# Designing a minibinder for Caulobacter acyl carrier protein

The target is acyl carrier protein from Caulobacter.

Target sequence: MPLEVIEGDCARLSPDGLAPDDPVVATVAAFVLQTLQPYAPAGQIVTPTTDITTDLHIDSLSVMNAVLDIEDRFDISVPLNRLAQFRTAEDLAAYIVSRLGKH

Starting binder: SERERLEREHDEKMAEMREEVARLAAEVREEYRRAGYSPGQAAEAARLFRARNVRLYTKLGSFPLMMALEALDAQ

All structures and binding effects here are computed, and none has been checked by experiment.

1. What does A45V/S62D do to the starting design? Computed binding goes up. Both positions lie on the binder's second helix. Position 45 makes no lasting contact with the target as alanine or valine, and position 62 only grazes target Leu80 as serine or aspartate. The contacts don't explain the gain, and neither change can be credited alone. Both are kept, and this design becomes the parent, the best so far and the basis for the next step.

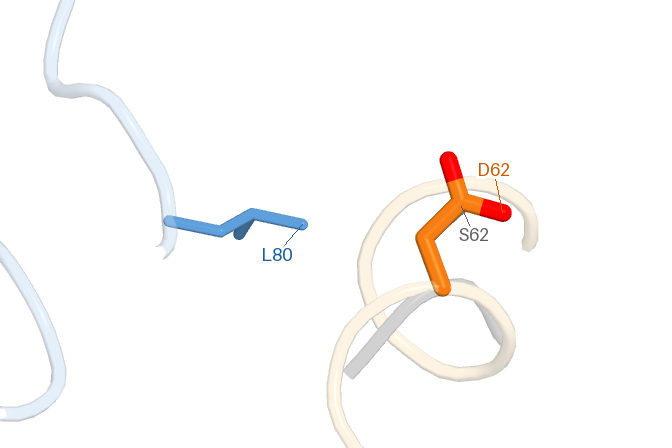
S62D beside target Leu80, with the old side chain in gray, the new one in orange and the target in blue. In every panel, a dashed line is a polar contact in that particular model; the text goes by what most predictions agree on, which may be fewer bonds.

2. How does R55N/F63M fare? Predicted binding is greatly reduced. In the parent, binder Arg55 lies against target Leu68 and forms salt bridges with Glu71 and Asp72, while binder Phe63 nestles against target Met64, Leu80, Leu83 and Ala84. The variant has no reliable placement on the target, so its contacts are unknown. Asparagine lacks the charge and methionine the flat ring, and either loss could be responsible. The parent stays.

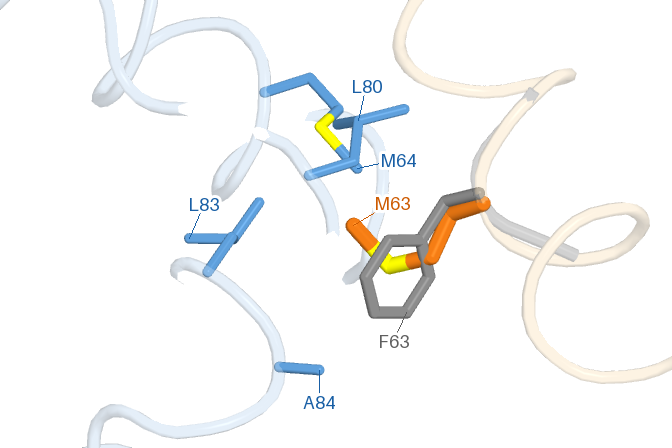
F63M overlaid on the parent's pose, with target Met64, Leu80, Leu83 and Ala84.

3. What happens with R52K/M66L? Computed binding drops sharply, and the pair is discarded. On the parent's second helix, Arg52 hydrogen-bonds to target Asn65, touches Leu68 and pairs with the charges of Asp69 and Asp72. Binder Met66 rests on target Leu80 and Asn81. No dependable complex emerges for the variant. Lysine keeps the charge but may not reproduce arginine's fan of hydrogen bonds, and leucine may lack methionine's reach.

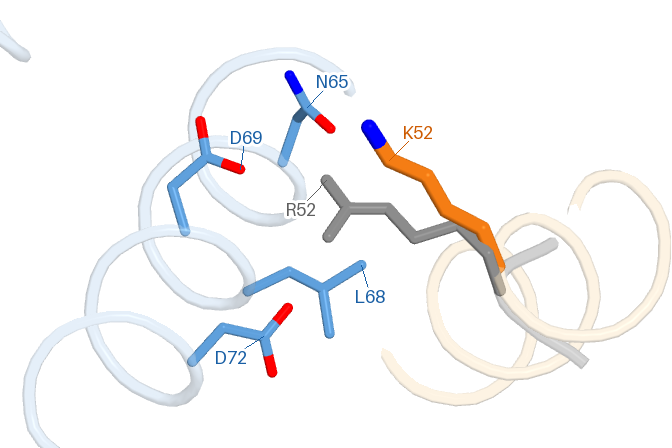
R52K with target Asn65, Leu68, Asp69 and Asp72.

4. Where does Y32K/G61Y lead? Predicted binding is greatly improved. Position 32 is on the binder's first helix and position 61 on its second, and neither holds a steady contact with the target before or after. The contacts therefore leave the gain unexplained. Replacing a flexible glycine might steady the helix that faces the target, but that is an inference, and Lys32 could matter as well. Both changes join A45V/S62D in the new parent.

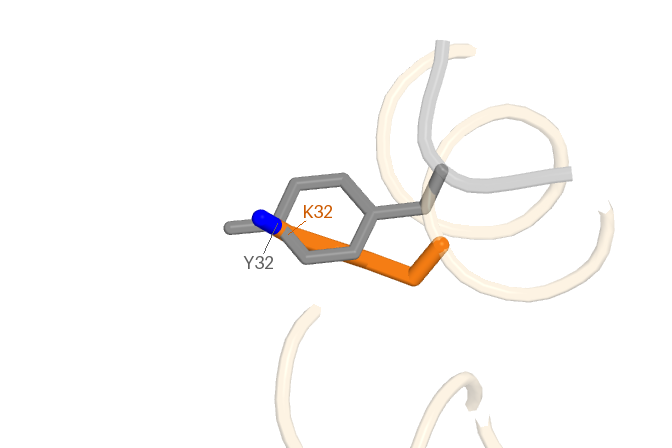
Y32K on the binder, with no target residue near enough to draw.

5. What is the effect of R55A/F63Y? Computed binding goes down steeply, with no trustworthy bound arrangement. Alanine cannot make the salt bridges that binder Arg55 forms with target Glu71 and Asp72. Tyrosine keeps the ring of binder Phe63 but adds a hydroxyl, which may sit poorly near the nonpolar target residues Met64, Leu80 and Ala84. Neither change is kept.

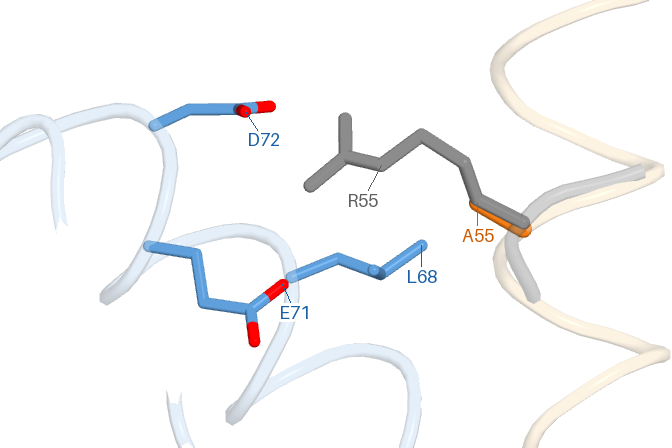
R55A superimposed on the parent's pose, near target Leu68, Glu71 and Asp72.

6. How does R55K/L56A compare with the parent? Its predicted binding is much lower, so it is set aside. Binder Leu56 sits in the middle of the interface, against target Leu61, Met64, Asn65 and Leu68, and alanine would leave much of that surface uncovered. Lysine at binder position 55 is still positive but may meet target Glu71 and Asp72 less well. Both ideas are tentative because the variant's position is uncertain.

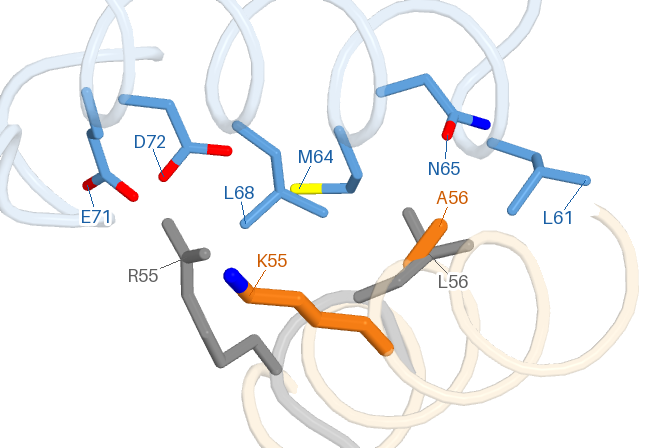
R55K/L56A among target Leu61, Met64, Asn65, Leu68, Glu71 and Asp72.

7. What comes of R52E/K59V? Computed binding falls far below the parent's, and no convincing complex forms. Glutamate at binder position 52 would bring a negative charge toward target Asp69 and Asp72. Binder Lys59 lays its carbon chain along target Met64, Val67, Leu68 and Leu80 while its tip pairs with Glu71, a double role that short, neutral valine is unlikely to fill. The parent is retained.

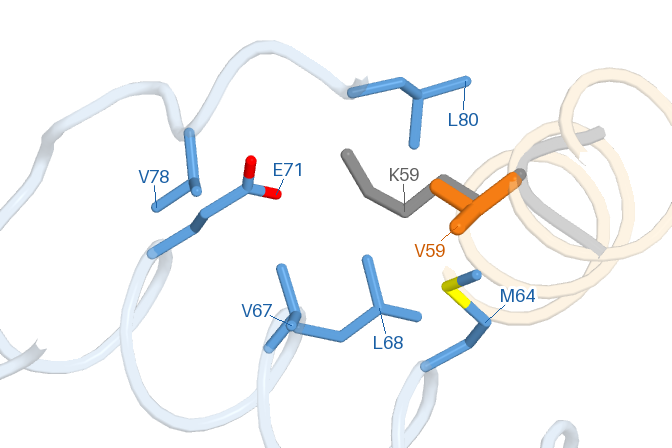
K59V placed on the parent's pose, with target Met64, Val67, Leu68, Glu71, Val78 and Leu80.

8. Does L56I/F63W make a difference? Yes, predicted binding is strongly reduced, and the changes are dropped. Both residues remain hydrophobic, yet the variant finds no clear seat on the target. Isoleucine branches closer to the backbone than binder Leu56, which may spoil the fit against target Leu61 and Leu68. Tryptophan may be too large where binder Phe63 meets target Met64, Leu80 and Ala84. Shape seems to matter at one or both sites.

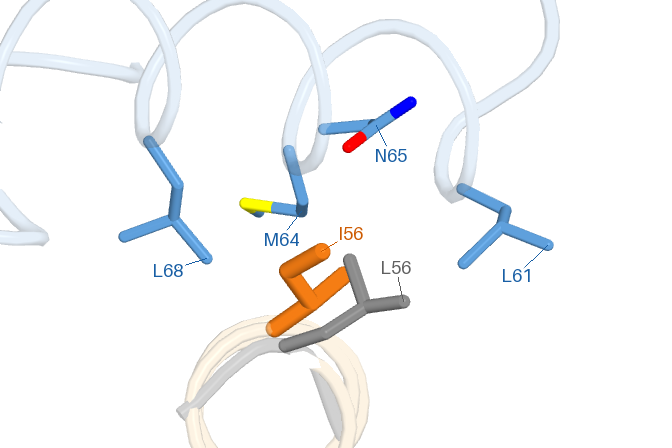
L56I next to target Leu61, Met64, Asn65 and Leu68.

9. What about R55L/Y57V? There is a large fall in computed binding, and the bound geometry becomes unreliable. Leucine at binder position 55 could still touch target Leu68 but has no charge to offer Glu71 or Asp72. Binder Tyr57 leans on target Leu61, which the smaller valine may not reach, and valine is also less comfortable in a helix. The parent stands.

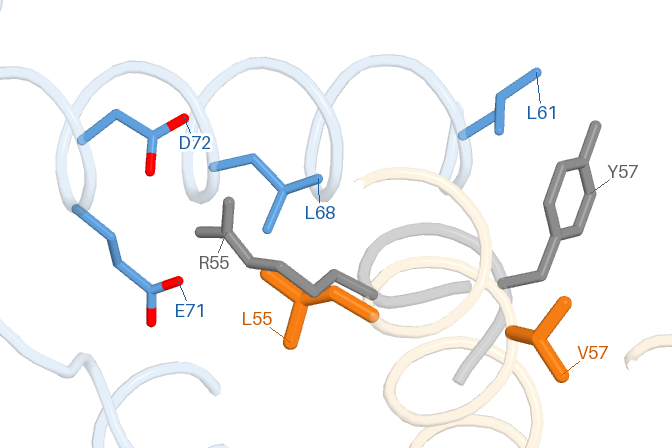
R55L/Y57V overlaid on the parent's pose, with target Leu61, Leu68, Glu71 and Asp72.

10. How does the design respond to R55W/D62L? Predicted binding goes down by a wide margin, and neither change carries forward. With no credible model of the new complex, the old contacts are the only guide. Binder Asp62 just brushes target Leu80, whereas binder Arg55 is paired with target Glu71 and Asp72. That makes the bulky, uncharged tryptophan the likelier cause, though this step cannot separate the two.

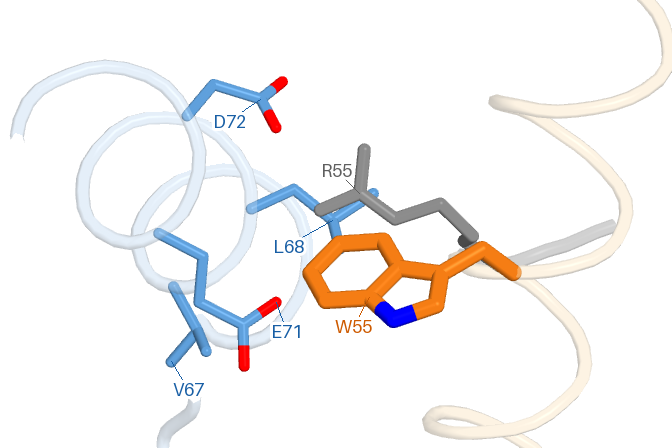
R55W set on the parent's pose, beside target Val67, Leu68, Glu71 and Asp72.

11. What does K59F/F63Y bring? Computed binding is heavily reduced, leaving the parent in place. Phenylalanine at binder position 59 gives up the salt bridge to target Glu71 and puts a rigid ring where a flexible chain runs past Met64 and Val67. The variant's own contacts cannot be read reliably. F63Y also appears in step 5, but it has a partner each time, so its own cost is unknown.

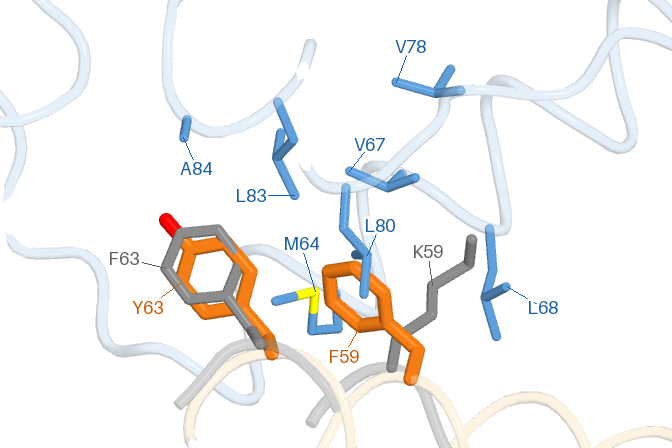
K59F/F63Y on the parent's pose, with target Met64, Val67, Leu68, Val78, Leu80, Leu83 and Ala84.

12. Which way does L60I/F63Q move the prediction? Computed binding goes far down, without a well-defined complex. Binder Leu60 covers target Ser60, Leu61 and Met64, and isoleucine would present a different shape there. Glutamine replaces the ring of binder Phe63 with a polar amide, probably a poor match for target Met64, Leu80 and Ala84. The pair is not adopted.

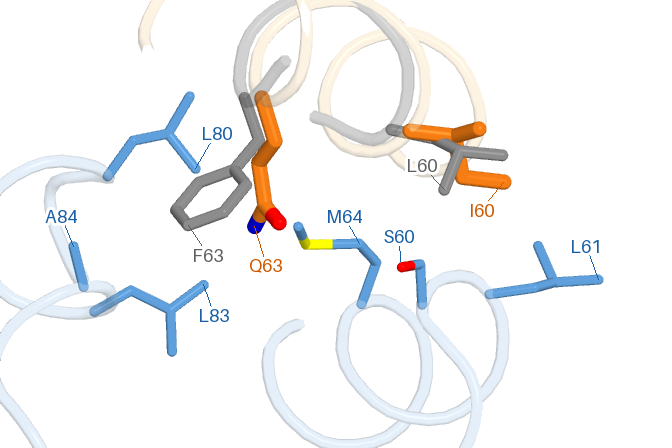
L60I/F63Q on the parent's pose, with target Ser60, Leu61, Met64, Leu80, Leu83 and Ala84.

13. How does L56F/D62Y turn out? Predicted binding is much weaker, and where the variant sits is unclear. Binder Leu56 fits against the target helix bearing Leu61, Met64, Asn65 and Leu68, and a phenyl ring there could push the two helices apart. Tyrosine also adds bulk at binder position 62, which in the parent scarcely reaches target Leu80. Both changes are left behind.

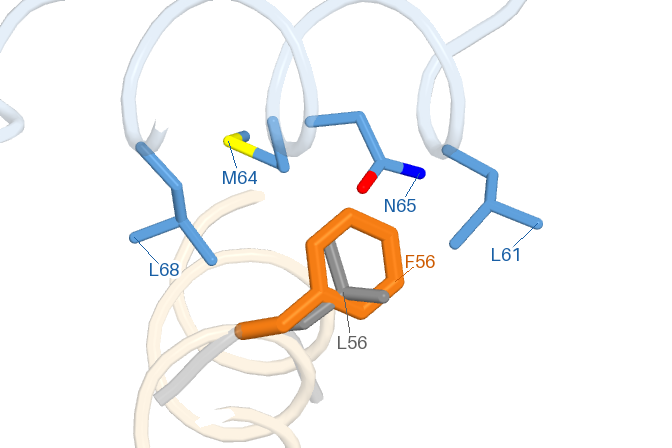
L56F superimposed on the parent's pose, facing target Leu61, Met64, Asn65 and Leu68.

14. What follows from L56M/K59R? Computed binding declines steeply, so the parent remains. Methionine preserves the hydrophobic character of binder Leu56, and arginine the charge of binder Lys59, yet the variant cannot be placed with confidence. Both original residues press on target Met64 and Leu68, which suggests that this shared surface has little tolerance for reshaping them together.

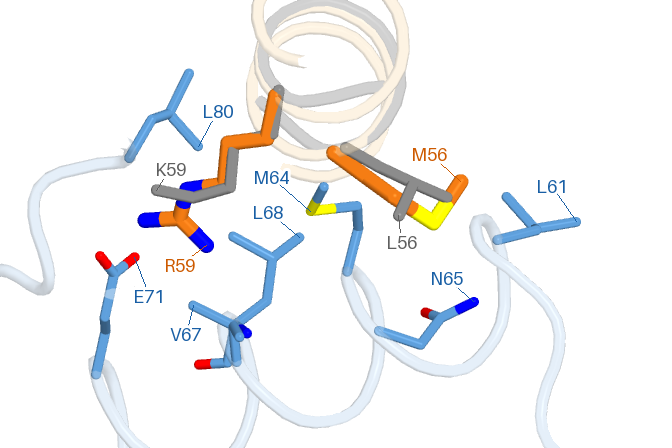
L56M/K59R on the parent's pose, with target Leu61, Met64, Asn65, Val67, Leu68, Glu71 and Leu80.

15. Does R55L/M66A help or hurt? It reduces predicted binding greatly and is not kept. As in step 9, leucine removes the binder charge that faces target Glu71 and Asp72. Alanine also cuts away most of binder Met66, likely losing its contact with target Leu80 and Asn81. No reliable bound structure results, and the loss could stem from either change.

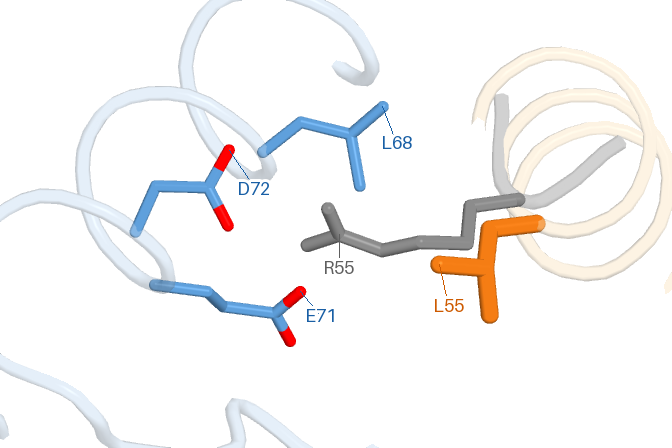
R55L laid over the parent's pose, near target Leu68, Glu71 and Asp72.

16. What is the result of L56Y/F63R? Computed binding goes down sharply, and the variant has no settled position. Tyrosine brings extra bulk and a hydroxyl to where binder Leu56 meets target Leu61, Met64 and Leu68. Arginine in place of binder Phe63 would put a charge against target Met64, Leu80 and Ala84. Burying polar groups without partners is usually costly and may explain the drop. The parent holds.

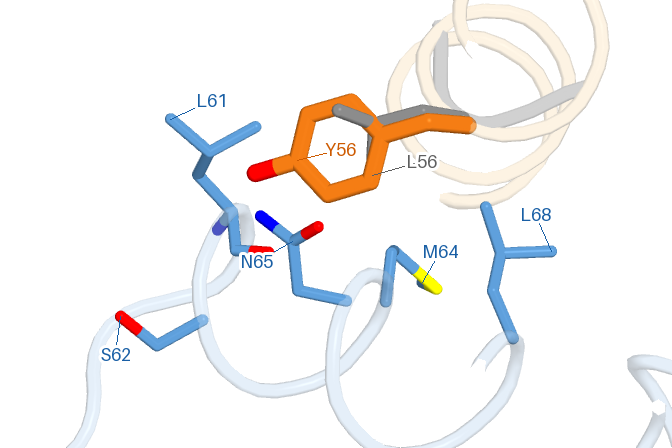
L56Y on the parent's pose, with target Leu61, Ser62, Met64, Asn65 and Leu68.

17. How does R52E/R55K perform? Predicted binding is far below the parent's, and the variant is discarded. Together, binder Arg52 and Arg55 engage the acidic target residues Asp69, Glu71 and Asp72. A glutamate and a lysine leave those positions with no net charge, and no dependable complex is found. Repulsion of binder Glu52 would fit both this result and step 7, though R55K may contribute.

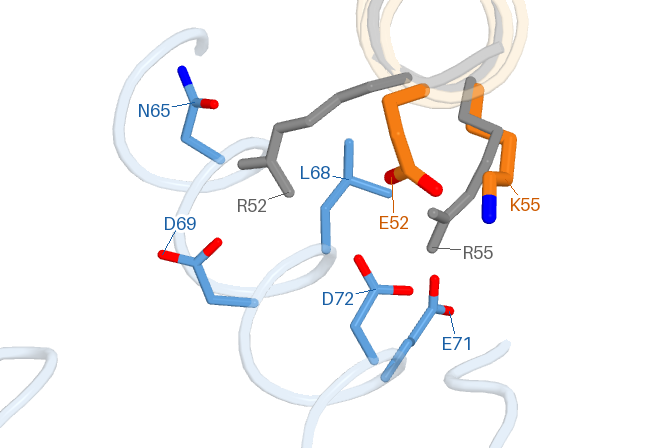
R52E/R55K on the parent's pose, with target Asn65, Leu68, Asp69, Glu71 and Asp72.

18. What does L56F/D62S do? Computed binding is greatly reduced, with no convincing placement, and the parent is kept. Serine restores the starting residue at binder position 62, where it lightly touches target Leu80 in the original complex. Because serine is compatible with that interface, suspicion falls mainly on binder Phe56 crowding target Leu61, Met64, Asn65 and Leu68, an inference consistent with step 13.

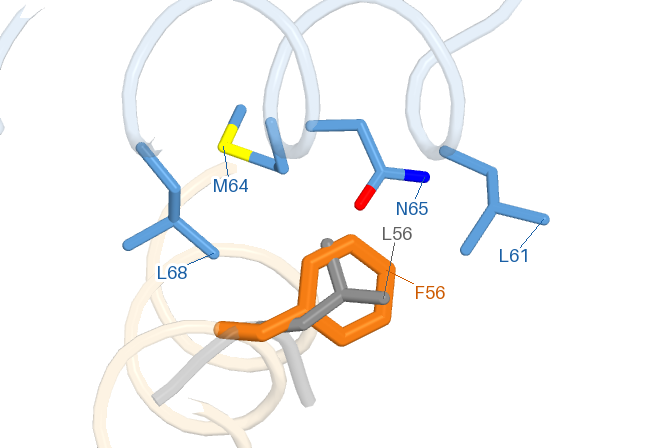
L56F with target Leu61, Met64, Asn65 and Leu68.

The best design overall comes from step 4 and carries Y32K/A45V/G61Y/S62D. Its predicted binding is greatly improved over the start, and its interface is modeled with confidence.

Final binder: SERERLEREHDEKMAEMREEVARLAAEVREEKRRAGYSPGQAAEVARLFRARNVRLYTKLYDFPLMMALEALDAQ

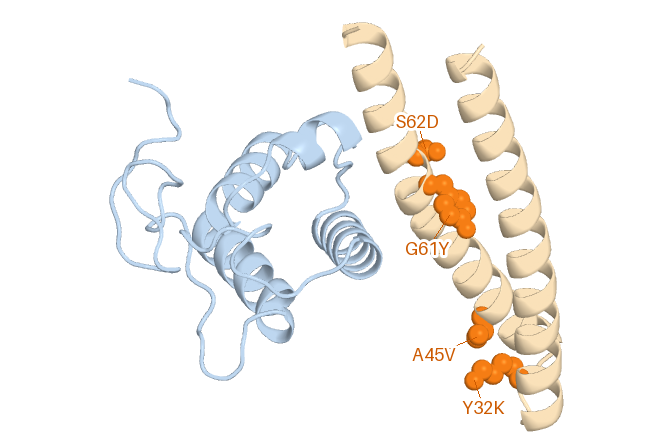
The whole final complex, with the target in pale blue, the binder in pale orange and side chains that differ from the start as orange spheres.

For this target, the predictions favor a binder helix that covers a hydrophobic surface and offers positive charges to the acidic residues beside it. Binder Arg52 serves target Asn65, Asp69 and Asp72, and binder Arg55 serves target Glu71 and Asp72. Binder Lys59 spans both kinds of surface, combining nonpolar contact with a salt bridge to target Glu71.

For the hydrophobic part, the predictions favor leucines at binder positions 56 and 60, over target Leu61 and Met64, and phenylalanine at binder position 63, against target Met64, Leu80 and Ala84. Binder Tyr57 and Met66 extend the coverage at target Leu61 and Leu80, respectively.

The models argue against removing or reversing those positive charges, adding polar groups to the hydrophobic contacts, or altering their size and branching. Even conservative pairs sharply reduce computed binding, although paired changes leave each residue's individual importance unproven. The predicted gains come from positions with little or no target contact, so the favored approach is to preserve the binding face and vary the residues around it.